The target is a putative acyl-CoA thioester hydrolase.

Target sequence: MQKKKKFSRESLVTMTELVLPNDTNTLNNLMGGRLMHWMDIVSAIAAQKHSNRIVVTASADSISFGNPIQLGNVVTLRAHVTRAFNSSMEVHIMVSAEDIPSGKKVDTNRAFFTFVAVDQSGRPIDVPEVVPETEEEKELYASALRRRQLRLVLAKRMKPEEATELRSIFYPDEALATAEADTKAKK

Starting minibinder sequence: MTLQEVAQMVVDRLQDILSGGDIEEARKKLKKYEKETGFAMMAEKNKDGSISITVVNEKIKDI

All structures and binding outcomes described here are computed, and none has been measured.

The first design carries V55->A, in the binder's second strand, and its predicted recognition of the target is poorer than that of the starting sequence, which remains the reference. Both residues make a backbone hydrogen bond with target A60, but binder L3 loses its packing against target A58. Alanine is smaller and less inclined to form a strand than valine, so it may support this segment less well.

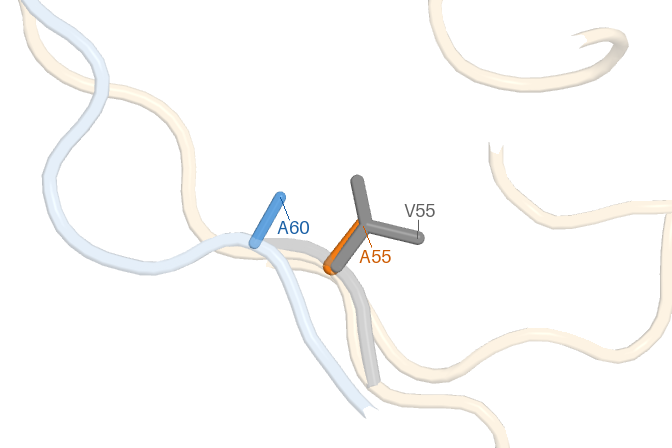
V55->A beside target A60, with the old side chain in gray, the new one in orange and the target in blue. These views use one predicted model apiece and draw its polar contacts as dashes; a bond that most other predictions lack is treated as absent in the text.

Once L18->E is introduced in the first helix, the modelled interaction with the target persists essentially unaltered, and the reference stays. The leucine rests against target F65, whereas the glutamate finds no lasting partner. This particular hydrophobic contact seems to contribute little.

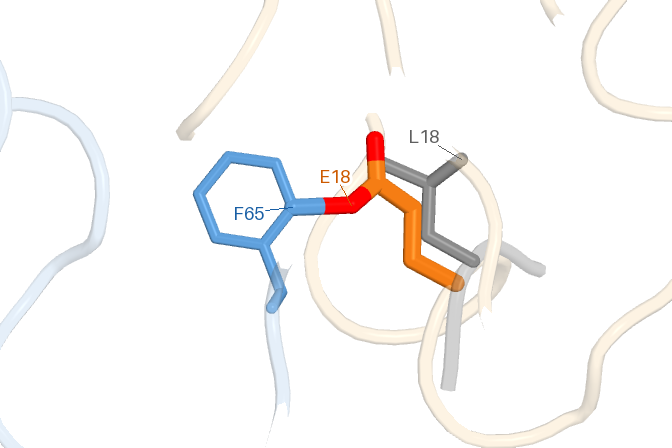
L18->E, shown with target F65.

The pair E44->G, in the first strand, and D62->L, in the C-terminal loop, is a large predicted setback and is dropped. In the reference, binder E44 has no stable target contact, while D62 hydrogen bonds to target S87, bonds through its backbone to S88 and lies against P124. The mutant cannot be placed reliably on the target, so its contacts are unknown. Leucine cannot make the aspartate's side-chain bond, and glycine may loosen the strand; either or both could be responsible.

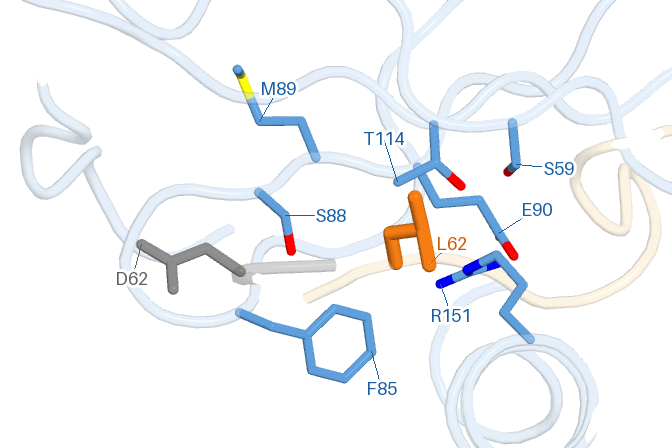
D62->L laid onto the reference pose, with target residues including F85, S88 and R151.

Set against the reference, the I53->L design is predicted to be a stronger binder, and it becomes the new reference. This second-strand residue keeps its backbone hydrogen bond with target S62 and gives up the one with target I63. Nearby, binder I51 gains a backbone bond with target S64, and binder T54 exchanges packing for a hydrogen bond to target D61. Binder V11 and S52 lose their packing against target F65 and S62, respectively. Leucine branches farther from the backbone than isoleucine and may let the strand settle more comfortably, though these mixed changes give no clear cause.

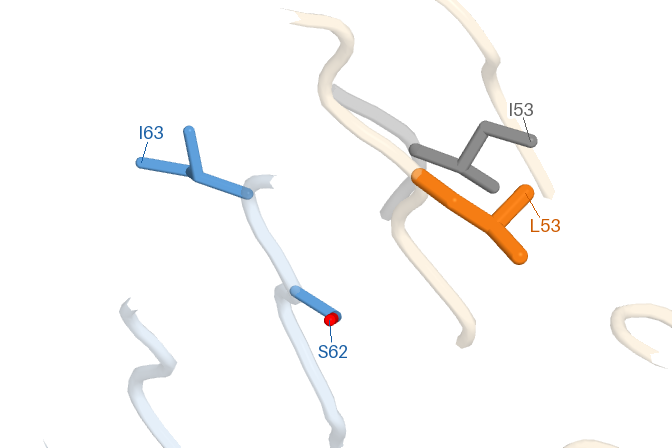
I53->L next to target S62 and I63.

For S50->T with I51->L, both in the second strand, the computed change in binding is negligible, and neither is kept. Binder S50 packs against target F65, which the threonine only grazes. The leucine lacks the backbone bond that I51 makes with target S64 and just brushes target I63, S64 and F65. Binder T54 also returns from hydrogen bonding to packing against target D61. This end of the strand appears tolerant of conservative mutations.

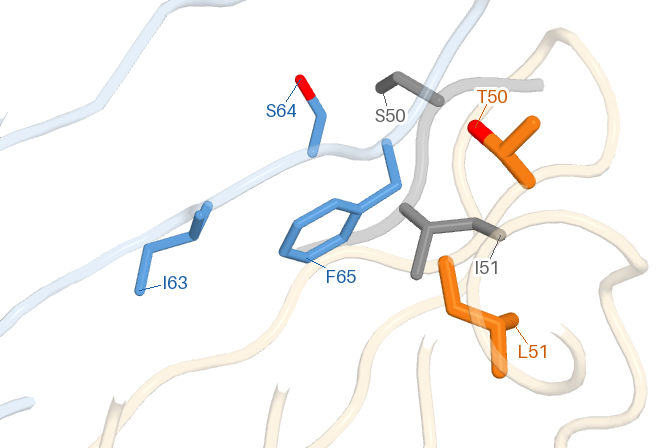
S50->T and I51->L alongside target I63, S64 and F65.

The verdict on L53->F is reduced predicted binding, so leucine stays. The phenylalanine retains the backbone bond with target S62 and adds packing against it, but the hydrogen bonds from binder I51 to target S64 and from binder T54 to target D61 disappear. A rigid aromatic ring may be too bulky for the strand to sit as it does with leucine.

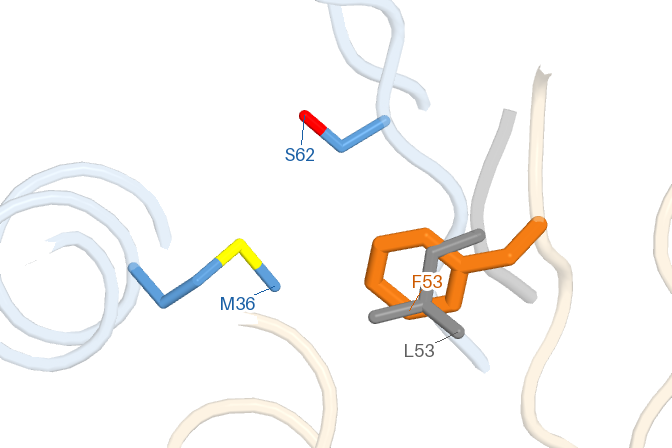
L53->F with target M36 and S62.

In the N46->I design, predicted recognition of the target is intact but no better, and the reference is unchanged. The asparagine, in the first strand, hardly reaches target I63, while the isoleucine packs against it. The backbone bond between binder I51 and target S64 is lost. The two changes may offset each other, or both may matter little.

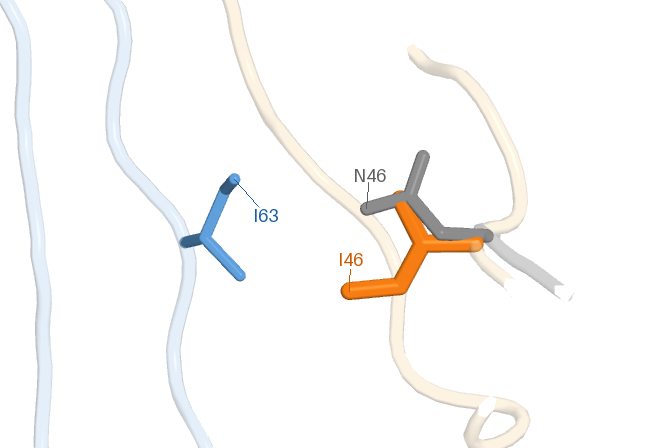
N46->I near target I63.

Once M42->I in the first strand and I63->Y at the binder's C-terminus are introduced, the modelled interaction weakens sharply, and both are discarded. Binder M42 lies against target L150 and L154, but the shorter isoleucine reaches only L154. The tyrosine preserves the backbone bonds to target S88 and R148 and the contact with L152, and it packs against A58 and R148 in place of R151. Along the second strand, binder T54 loses its bond to target D61 and its packing against L154, and binder I51 loses its bond to target S64. Some packing is gained around target F65 and S62. A poorer fit against the target helix bearing L150 and L154 is plausible, but the effects of the two mutations cannot be separated.

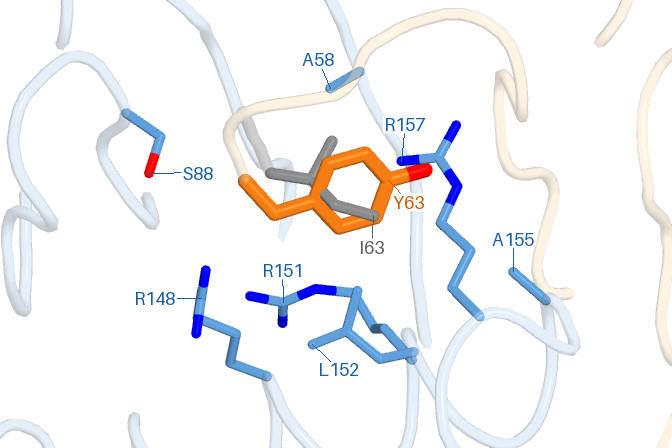
Binder I63->Y among target residues including A58, S88, R148, R151 and L152.

D12->L, in the first helix, amounts to a predicted setback and is not carried forward. The aspartate hydrogen bonds to the backbone of target G32 and G33, while the leucine makes no persistent contact. Contacts also shift along the binder's second strand. The two glycines begin a target helix, where exposed backbone NH groups typically welcome a carboxylate, and this probably explains why a hydrophobic side chain serves less well.

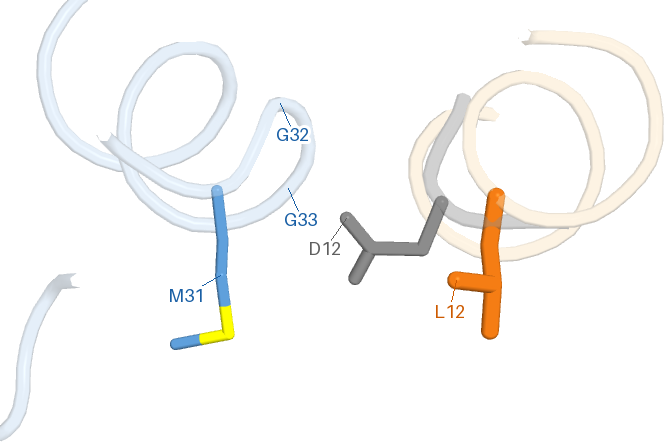
D12->L beside target M31, G32 and G33.

Compared with the reference, the E58->P design is expected to bind more strongly, and it takes over as the reference. The glutamate, in the loop after the second strand, only skims target L154 through R157. The proline packs against target A155 and makes a backbone hydrogen bond to R157. Its ring may hold the loop in a shape that suits this surface. The bond between binder I51 and target S64 is lost here too, which suggests that it is dispensable.

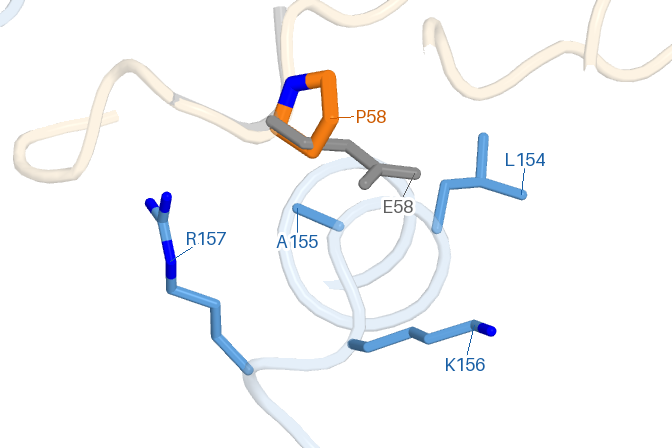
E58->P with target L154, A155, K156 and R157.

No appreciable change in binding is computed for V55->I, and the reference keeps valine. The backbone bond with target A60 is the same with either residue. Taken with the alanine result, this suggests that the position favors a β-branched hydrophobic side chain and has room for an extra carbon without benefiting from it.

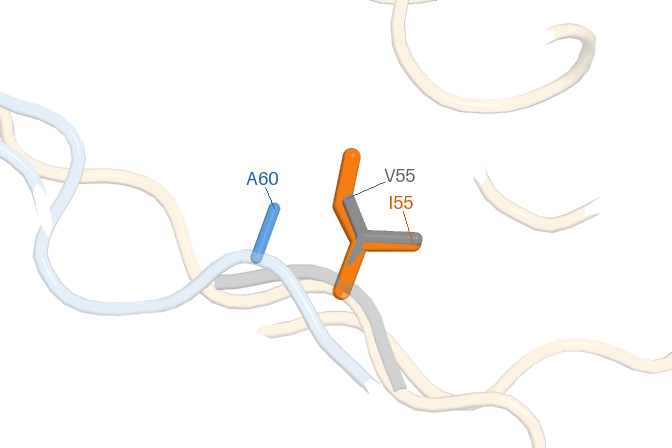
V55->I next to target A60.

The verdict on Q15->T in the first helix, together with T54->R in the second strand, is essentially unchanged predicted binding, and neither is adopted. Binder Q15 hydrogen bonds to the backbone of target L30 and G32, whereas the shorter threonine has no steady partner. Binder T54 packs against target D61 and L154 and bonds to the S62 backbone; the arginine packs against D61 and L150. The binder's C-terminal loop gains hydrogen bonds to target S87 and R151 while losing packing against A155, R157 and P124. Gains and losses may balance, so neither mutation is shown to be neutral alone.

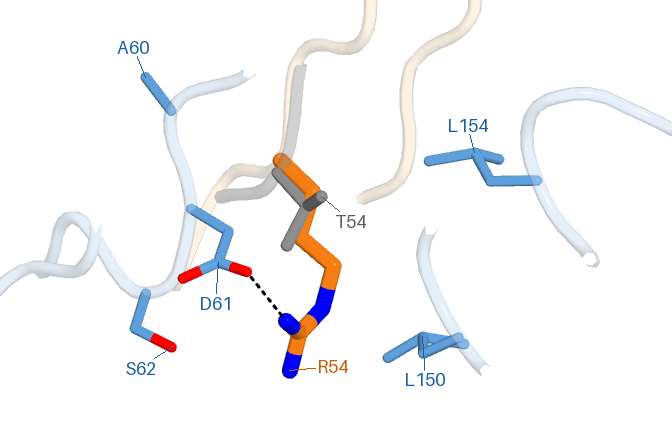
T54->R among target A60, D61, S62, L150 and L154.

With S50->T alone, modelled recognition of the target is about the same, and the reference stands. Serine and threonine both make only glancing contact with target F65 in this background, so the added methyl group appears to have little to do.

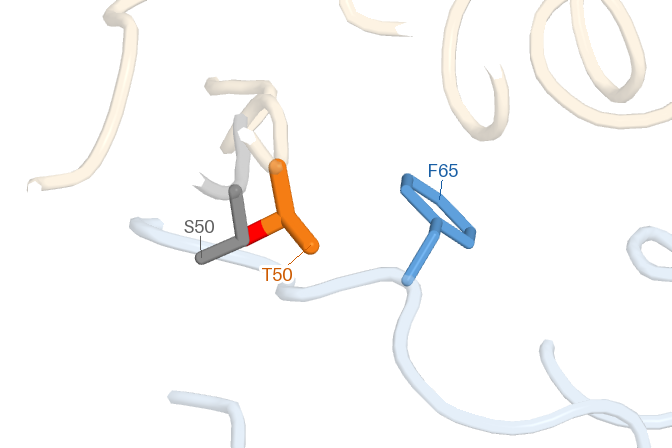
S50->T near target F65.

Once S19->Y is introduced in the first helix, the predicted interaction strengthens, and this design becomes the reference. The serine has no stable contact with the target, but the tyrosine lies along target F65, G66, N67 and P68. Binder L53 also gains packing against target F65, while binder I60 loses a backbone bond to target R157. The likely benefit is that the broad ring covers a strand end and loop that serine is too small to reach.

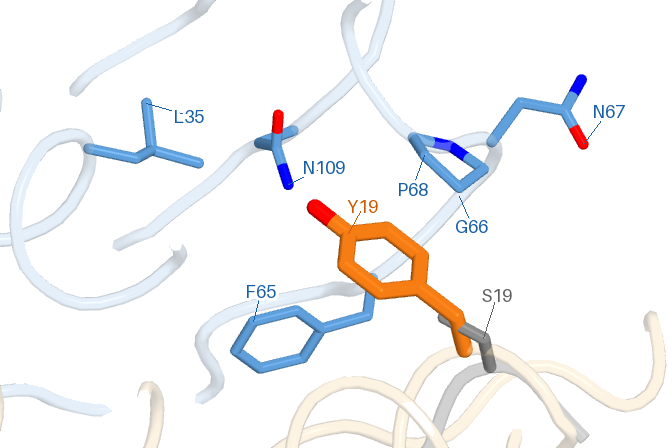
S19->Y with target L35, F65, G66, N67, P68 and N109.

Combining L3->R in the first helix with L53->F in the second strand gives a predicted setback, and the reference holds. The arginine keeps the leucine's contacts with target T57, A58 and S59, and adds a salt bridge with D40, a hydrogen bond to T57 and packing against A60. The phenylalanine adds packing against target I63 but loses the backbone bond with S62. In the binder's loop, K61 loses its packing against target R157, and the terminal isoleucine loses its bond to target S88. Since L53->F is unfavorable alone in an earlier background, it may be responsible here, and the arginine's own effect remains unknown.

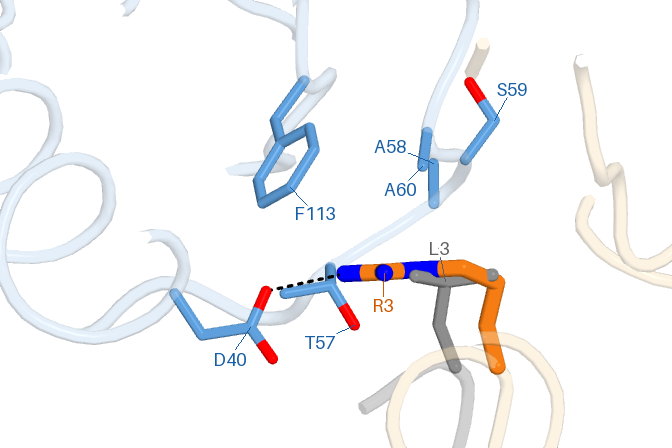
L3->R among target D40, T57, A58, S59, A60 and F113.

Set against the reference, the design with L18->Y in the first helix and V56->N in the second strand is predicted to be a far weaker binder, and it is set aside. The tyrosine rests against target F65 as the leucine does. Binder V56 packs against target S59 and L154, whereas the asparagine only brushes A58, S59, R151 and A155. Binder V55 gains a backbone bond to target S59, but binder Y19 and L53 lose packing against target G66 and F65, respectively. A polar amide at a hydrophobic contact is the more obvious suspect, although neither mutation is tested alone.

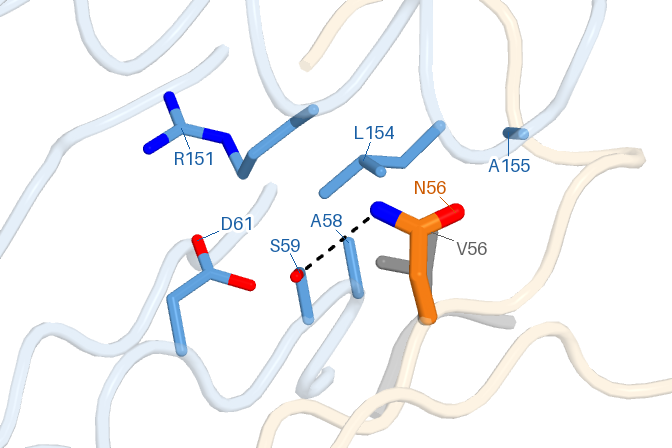
V56->N with target A58, S59, D61, R151, L154 and A155.

For Q4->I with A7->L, both in the first helix, the computed change in binding is an increase, and both enter the reference. Binder Q4 hydrogen bonds to target D40 and T57; the isoleucine gives up those bonds, stays against D40 and adds contact with M36. Binder A7 scarcely reaches target M36, while the leucine packs against target M36, I63 and F113. Binder Q8 also gains a hydrogen bond to the backbone of target G33. The pair seems to fill a hydrophobic patch more completely, though the share due to each mutation is unknown.

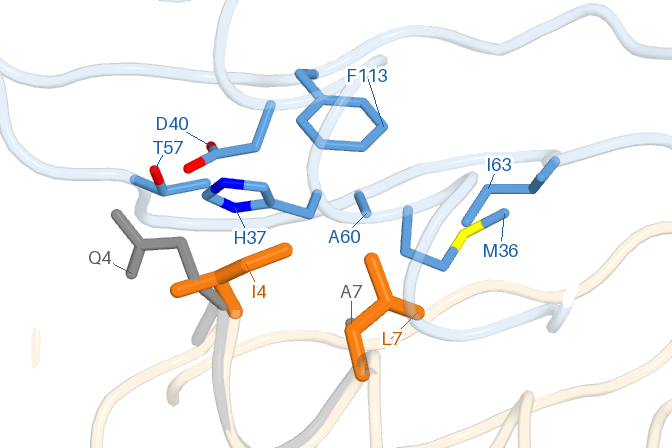
Q4->I and A7->L facing target residues including M36, D40, T57, I63 and F113.

This last design is the best overall. It carries Q4->I, A7->L, S19->Y, I53->L and E58->P, its interface is modelled with confidence, and it is predicted to bind far better than the starting sequence.

Final sequence: MTLIEVLQMVVDRLQDILYGGDIEEARKKLKKYEKETGFAMMAEKNKDGSISLTVVNPKIKDI

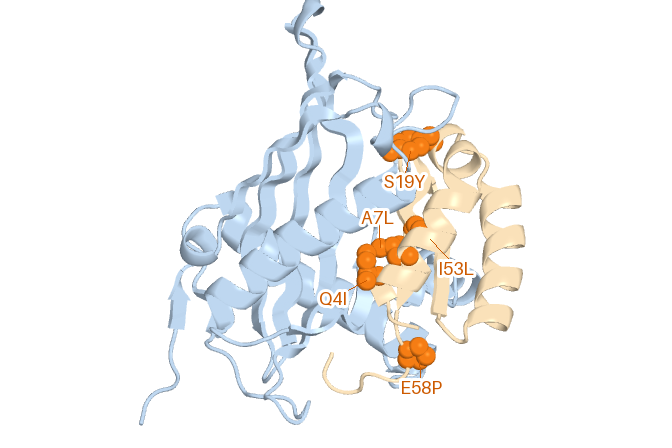
The whole final complex, with the target in pale blue, the binder in pale orange and the side chains that differ from the start as orange spheres.

The predictions favor a binder whose second strand and following residue, positions 51 to 57, pair backbone to backbone with target A58 through F65. Side chains still matter along this stretch: leucine does better than isoleucine or phenylalanine at binder position 53, and valine or isoleucine does better than alanine at 55. Binder M42 and V56 provide hydrophobic contact with target L154 and are best retained, although the evidence for each comes from a double mutant.

On the binder's first helix, the predictions favor larger aliphatic residues at positions 4 and 7 together, around target M36, and a tyrosine at 19 over target F65 through P68. Binder position 12 suits a hydrogen bond acceptor such as aspartate, facing the backbone near target G33. In the C-terminal loop, they favor proline at 58 against target A155, with binder D62 kept near target S87 and binder I63 against target R151 and L152. Binder positions 18, 46, 50 and 51 each tolerate at least one substitution with no predicted gain.

The changes to avoid are shrinking binder position 55, placing phenylalanine at 53 and replacing the aspartate at 12 with leucine. The largest predicted losses come from three pairs: E44->G with D62->L, M42->I with I63->Y, and L18->Y with V56->N.